Fitting a nanobody to an Actinomyces metallo-endopeptidase

The starting design is a 116-residue nanobody that sits against a short strand and neighboring helices of its target, an ImmA/IrrE family metallo-endopeptidase from Actinomyces. Nothing here is measured in a lab: the structures and the effect of every swap are computed.

Target sequence: MRPTMDALLDNAAEQGILVHWVTRMPAGLRGAYHLATRMILLREGMPDRLAVPTLMHELEHARRGDDGHQGGAVEAHINRAVACRLVTPESYRRAEVAVGPHPGALAVELDVARWVVAAYQDMLRVR

Starting nanobody: EVQLVESGGGLVQAGGSLGLSCSASGLTSTPLQTGWYRQAPGKQREFVARITRSGSTFYADTVKGRFTISRDNAKNTVYLQMNSLKPEDTAVYYCSSQLSPRSLYWGQGTLVTVSS

In silico complex, binder last:
């Protein structure tokens, strides 16, 4: 079962992590985790199919205790972890049979953000 | 309308103690979490302590063992007991309260000055 936005926000609050909604993010970012303040910043106006994986990504930074300077390998690892929680092998297989392997078509079929599909496909190529 | 009012700031000598209060008005239920942040001159605002609706507490490493956060739900007040104060603790202390997943409030701040 996929987590809802409200369930994720309740979980963040219970872990003492403050989620703050902002109208503008630097460099077009959708979300950021700031260790010094234990805050997650989320851009306002995202539909849940984009906001949910964004919040899950930032919550993983919070779980890890990341202090802001993370390399591409860490980001990719987190993205794959998020993708594995939102897309199952069965749902992916059924979607691929239905609409083919293109990330855009799969994202629509699976009702997830395109980057989630891309991260899932990346996970398949790595193992 | 929800308002947060901090009180208890002041001047204290290093090694001393000071208690801060954050009184909330307009609450209909226990907030998801309430906490304290601080900002020293020329520095970024930083997390100090937080208490969740369930009673779990979290502290910045720089204050663990010296500061204690607590809550009195009957008075809608959150307290920060600060012991073994250091000059580095000098800052404006802000109360923050998250009443619902998307509803966050801040107080105006109370100044704490720790002299040597």
């Amino acid at each position: 079962m996929r987590p809802t936005m409200d369930a994720l926000l309740d979980n963040a609050a219970e872990q003492g992590i403050l989620v703050h909604w902002v109208t503008r993010m630097p460099a077009g970012l959708r979300g950021a985790y700031h260790l010094a303040t234990r805050m997650i910043l989320l851009r306002e106006g995202m539909p849940d199919r984009l906001a949910v994986p964004t919040l899950m990504h930032e919550l993983e930074h919070a779980r890890r205790g990341d202090d802001g300077h993370q390399g591409g390998a860490v980001e990719a690892h987190i993205n794959r972890a998020v993708a594995c929680r939102l897309v199952t092998p069965e749902s992916y297989r059924r979607a691929e049979v239905a609409v083919g392997p293109h990330p855009g078509a799969l994202a629509v079929e699976l009702d997830v953000a395109r980057w989630v599909v891309a991260a899932y496909q990346d996970m398949l190529r790595v193992r | 309308e929800v308002q947060l009012v901090e009180s208890g700031g002041g001047l204290v000598q290093a090694g001393g103690s000071l208690g801060l209060s954050c009184s909330a008005s307009g609450l209909t239920s226990t907030p998801l979490q309430t906490g304290w942040y601080r900002q020293a001159p020329g520095k970024q605002r930083e997390f100090v302590a937080r208490i969740t609706r369930s009673g779990s507490t979290f502290y910045a490493d720089t204050v663990k063992g010296r500061f204690t956060i607590s809550r009195d739900n009957a008075k809608n007040t959150v307290y920060l007991q600060m012991n073994s104060l250091k000059p580095e603790d000098t800052a404006v202390y802000y109360c923050s309260s998250q009443l619902s997943p998307r509803s966050l409030y801040w107080g105006q701040g109370t100044l704490v000055t720790v002299s040597s």

Numbering is sequential along each chain, without an antibody scheme. In the binder's CDR1 loop, Leu32 and Gln33 meet target Ala13, and Gln33 hydrogen bonds to the backbone of target Ile17. In CDR2, Arg50 bonds to the target's Gly16 backbone, Thr52 and Ser54 bond to its Glu14, and Phe58 covers its Gln15 and Gly16. CDR3 lies over target Leu9, Leu18, His20 and Trp21, while the binder's framework residues Tyr37 and Phe47 rest around target Thr37. This design is the current lead as the trials begin.

Trial 1 combines Leu32Phe, Ser56Asn, Arg102Phe and Leu104Phe, and gives a far poorer predicted binder. Previously, Leu32 touched target Ala13, Arg102 met target Leu9 and Trp21, and Leu104 met target Leu18 and His20. The variant cannot be placed reliably. The added rings may crowd the interface, but no single swap can be blamed.

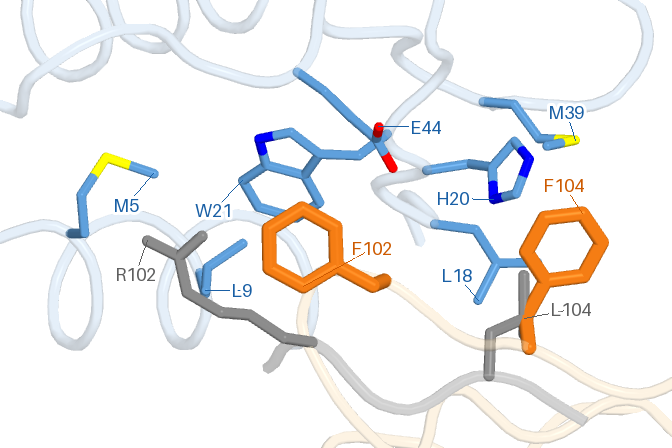
Leu104Phe and Arg102Phe near target Leu9, Leu18, His20 and Trp21, with old side chains gray, new ones orange and target residues blue. In every panel, a dashed line is a polar contact in that particular model; a bond that most other predictions lack is treated as absent in the text.

Trial 2 makes Tyr59Phe, and predicted binding stays about the same. Neither ring holds a steady contact with the target, which probably explains why the hydroxyl is dispensable. Binder Trp106 picks up target Leu18, but the swap is not kept.

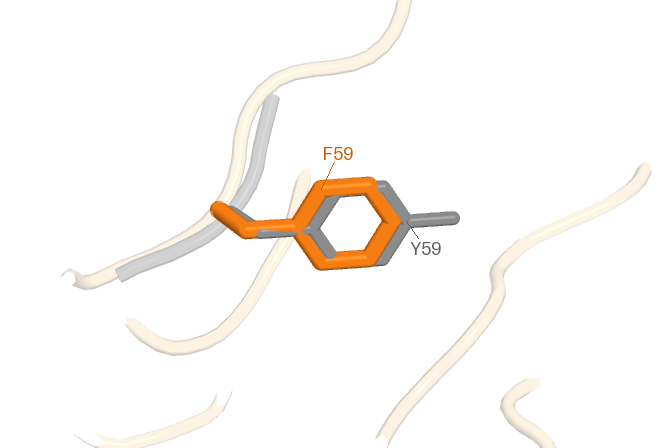
Tyr59Phe, with no target residue near enough to draw.

With Ser56Ile, trial 3 is neither a better nor a poorer predicted binder. Serine only grazes target Glu14, and the larger, greasier isoleucine does no more. Serine stays.

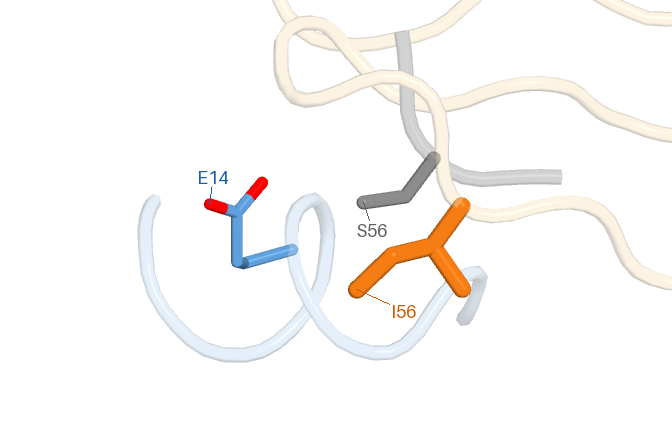
Ser56Ile beside target Glu14.

Trial 4 brings Leu32Met, Gln33Tyr, Arg50Asp and Ser54Arg, and the result is a much poorer predicted binder, with no dependable placement. The swaps replace residues that bonded to target Ile17, Gly16 and Glu14. Aspartate might seem to relieve the like-charge pairing of binder Arg50 with target Arg38, but any such benefit is hidden in this set.

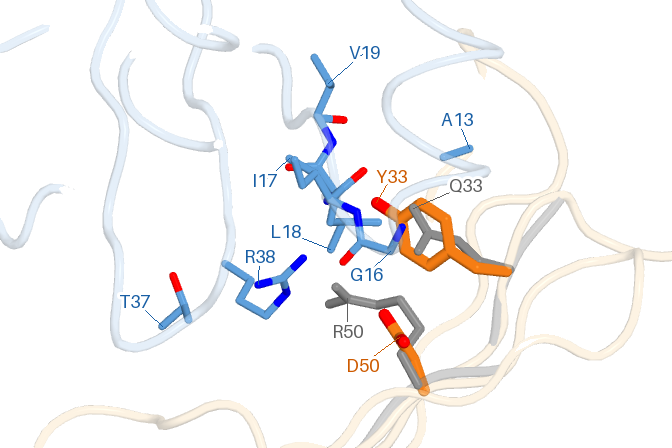
Gln33Tyr and Arg50Asp laid onto the earlier pose, near target Ala13, Gly16, Ile17 and Arg38.

Ser56Ala, in trial 5, leaves predicted binding essentially unchanged. The faint contact with target Glu14 disappears, suggesting that the serine hydroxyl contributes little here. The current lead stands.

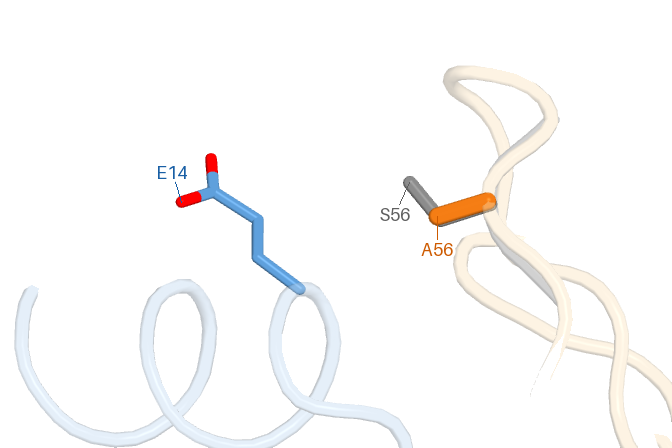
Ser56Ala next to target Glu14.

Trial 6 tries Leu32Met, Gln33Tyr, Arg50Tyr and Ser54Leu, making a far poorer predicted binder. Again no trustworthy pose emerges. Leucine cannot repeat serine's hydrogen bond to target Glu14, and tyrosines may fit badly where flexible side chains reached the target's backbone. Since trial 4 shares the first two swaps, those could also account for both results.

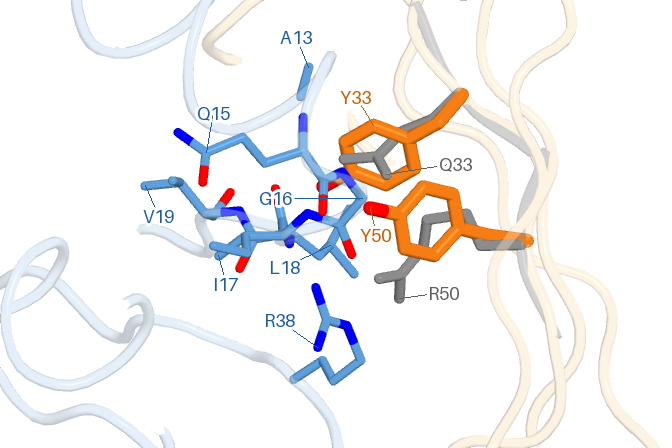
Arg50Tyr and Gln33Tyr laid onto the earlier pose, near target Gly16, Ile17, Leu18 and Arg38.

In trial 7, Phe58Ser alone produces a much poorer predicted binder. The ring lay over target Gln15 and Gly16, and without it the complex has no clear arrangement. Glycine leaves backbone exposed for a partner to cover, and serine is probably too small to do that.

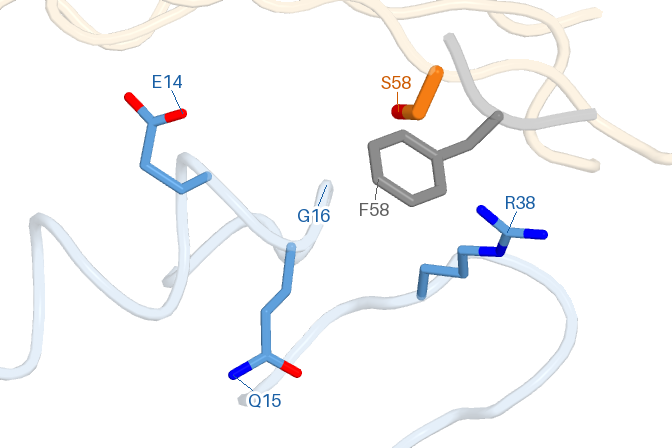
Phe58Ser facing target Glu14, Gln15, Gly16 and Arg38.

Trial 8 makes Pro101Thr and yields a far better predicted binder. Proline touched target Leu9. Threonine keeps that contact, leans against target Trp21, and uses its backbone to hydrogen bond with target His20 and the Trp21 backbone. Releasing proline's ring plausibly helps CDR3 settle along the strand.

The rest of the interface adjusts too. Binder Gln33 moves from target Ala13 to Leu18, binder Gln44 reaches target Ala36, and Arg50 replaces binder Tyr37 in bonding to the target's Thr37 backbone. This becomes the current lead.

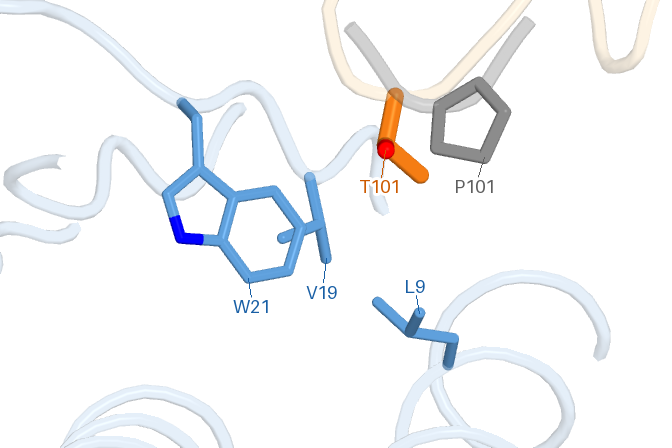
Pro101Thr with the old binder laid onto the new pose, near target Leu9, Val19 and Trp21.

Trial 9 tests Phe58Asn, which is a far poorer predicted binder. The ring had spanned target Glu14, Gln15 and Gly16, and the variant finds no reliable position. In this setting, a small amide apparently cannot replace that broad surface.

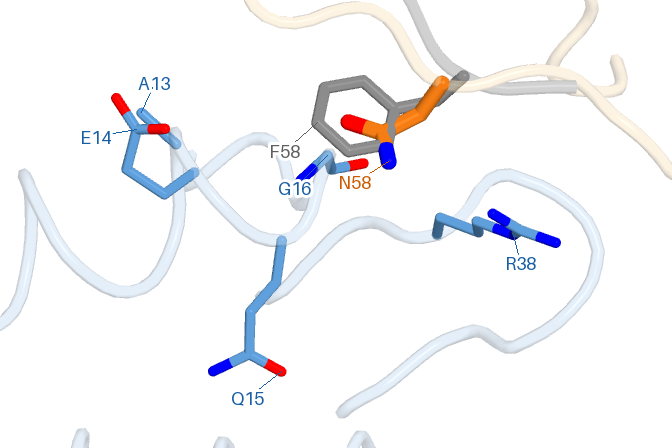
Phe58Asn near target Glu14, Gln15 and Gly16.

Ser56Ile returns in trial 10, now alongside Thr101, and makes a much poorer predicted binder. Neither side chain steadily touches the target. Elsewhere, binder Gln44 leaves target Ala36, Arg50 loses its bond to the target's Arg38 backbone, and Phe58 leaves target Glu14, while Gln33 regains target Ala13. These shifts do not clearly explain so large a drop.

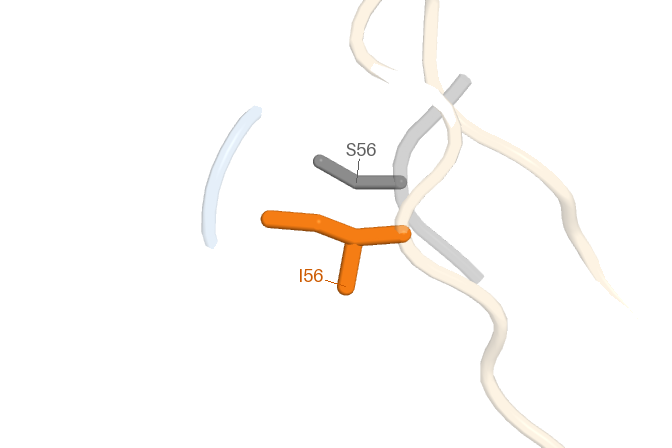
Ser56Ile, with no target residue within drawing range.

Trial 11 joins Thr52Met, Phe58Leu, Gln98Asn and Arg102Tyr, and a far poorer predicted binder results. Its placement is uncertain. In the current lead, Gln98 bonds to the target's Val19 backbone and Arg102 forms a salt bridge with target Glu44. Asparagine may be too short, tyrosine lacks the charge, and leucine offers less cover than Phe58, so several causes are possible.

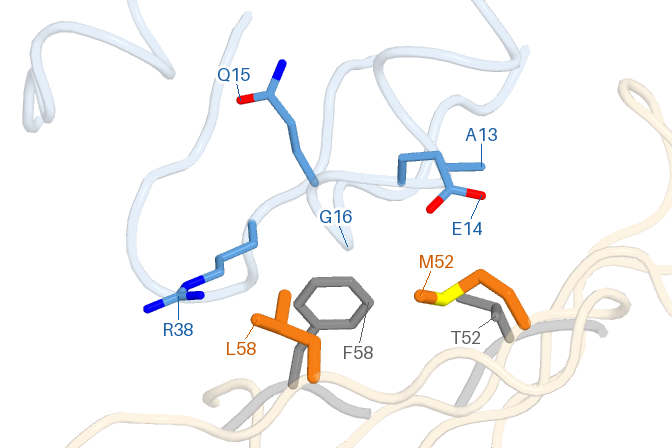
Phe58Leu and Thr52Met near target Ala13, Glu14, Gln15 and Gly16.

Trial 12 combines Thr34Ser, Ser56Ile, Phe58Asn and Leu99Pro, and is a better predicted binder. Ile56 now rests against target Glu14, while Asn58 hydrogen bonds to that residue's backbone and stays against target Gly16. Positions 34 and 99 have no steady target contact before or after. Binder Leu104 gains target Met39, though Gln33 loses its bond to target Ile17 and Thr101 leaves target Leu9.

Ile56 and Asn58 were each very costly alone in the previous lead. They may complement each other, or Ser34 and Pro99 may reshape the loops to accommodate them. All four swaps go into the current lead.

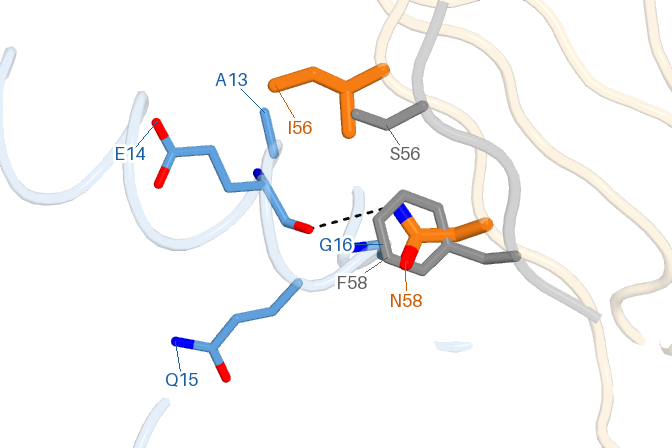
Phe58Asn and Ser56Ile beside target Ala13, Glu14, Gln15 and Gly16.

Trial 13 applies Ile56Ser, Asn58Phe, Gln98Leu and Thr101Pro, giving a poorer predicted binder. Ser56 lets go of target Glu14, and Phe58 trades a backbone hydrogen bond for broader contact. Leu98 still meets target Leu18 but has no amide for the target's Val19 backbone. Pro101 retains the bonds to target His20 and Trp21, so those do not strictly require threonine.

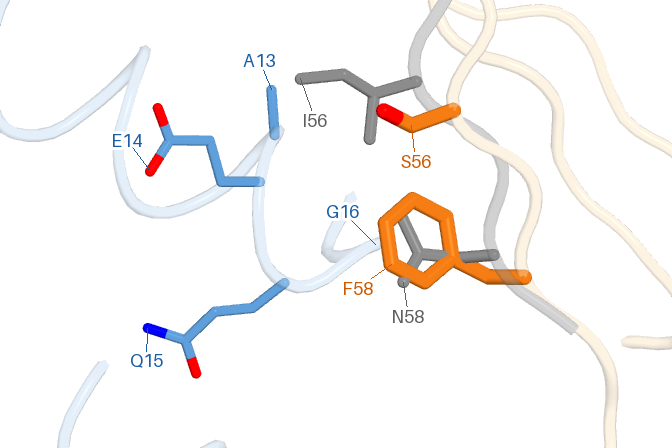
Asn58Phe and Ile56Ser near target Glu14, Gln15 and Gly16.

Thr101Pro by itself, in trial 14, is a far poorer predicted binder. Where threonine lay bonded to target His20 and Trp21, the proline variant has no convincing pose. Given trial 13, proline seems to make this arrangement harder to reach without ruling it out, depending on the surrounding sequence.

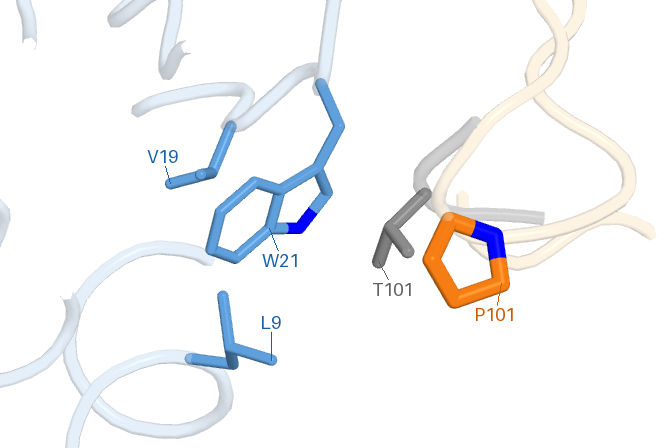
Thr101Pro laid onto the earlier pose, near target Leu9, Val19 and Trp21.

Trial 15 introduces Arg50Gly, Ile56Glu, Tyr59Phe and Arg102Val, and the outcome is a poorer predicted binder. The nanobody sits differently. Glycine gives up arginine's bonds to the backbone of target Gly16, Thr37 and Arg38, and Val102 meets target Gly45 in place of Trp21 and the Glu44 salt bridge. Glu56 touches target Asp10 and Glu14, bringing like charges together, while Phe59 only brushes target Leu18. Both lost anchors and repulsion could contribute.

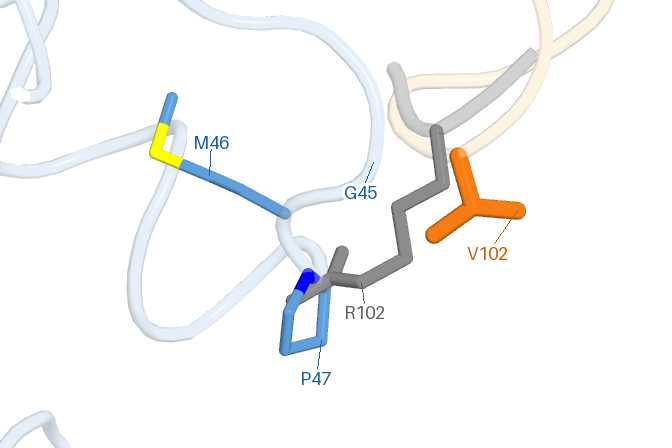
Arg102Val with the old binder laid onto the new pose, near target Gly45, Met46 and Pro47.

Trial 16 makes Asn58Phe, Gln98Leu, Pro99Leu and Thr101Pro, and is a poorer predicted binder. As in trial 13, the bonds to the target's Glu14 and Val19 backbone disappear, which may explain part of the decline. Pro101 keeps its backbone bonds but no longer nestles against target Trp21, and binder Leu104 leaves target Met39. Position 99 still makes no steady contact.

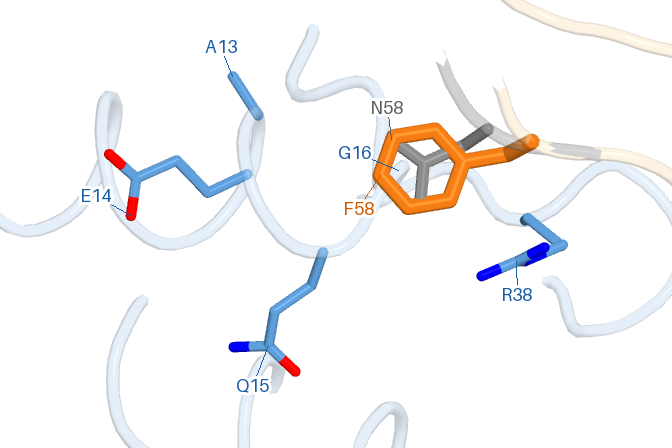
Asn58Phe near target Glu14, Gln15, Gly16 and Arg38.

The best design overall comes from trial 12 and carries Thr34Ser, Ser56Ile, Phe58Asn, Leu99Pro and Pro101Thr. It is a far better predicted binder than the start, although its modelled interface is only moderately certain.

Final nanobody: EVQLVESGGGLVQAGGSLGLSCSASGLTSTPLQSGWYRQAPGKQREFVARITRSGITNYADTVKGRFTISRDNAKNTVYLQMNSLKPEDTAVYYCSSQPSTRSLYWGQGTLVTVSS

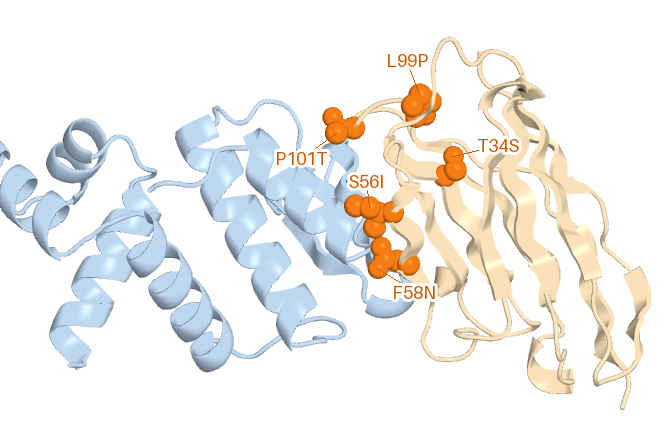
The whole final complex, with the target pale blue, the binder pale orange and side chains that differ from the start as orange spheres.

The predictions favor a binder that hydrogen bonds to this target's exposed backbone and covers the side chains alongside. The clearest preference is threonine over proline at binder position 101, against target His20 and Trp21. Long polar side chains appear to suit the other anchors: Gln98 for the target's Val19 backbone, Arg50 for its Gly16, Thr37 and Arg38 backbone, and positively charged Arg102 for its Glu44. Those three were only changed in groups, so their individual value is inferred.

Around target Ala36 to Met39, the modelled interface relies largely on aromatic and hydrophobic cover from binder Tyr37, Phe47, Leu104 and Trp106. At target Glu14 to Gly16, the predictions favor either a ring at binder position 58 or asparagine accompanied by Ile56, Ser34 and Pro99. They argue against shrinking Phe58 or adding Ile56 alone to the Thr101 design, and, less directly, against placing an acid near target Glu14 or removing the side chains that reach the target's backbone.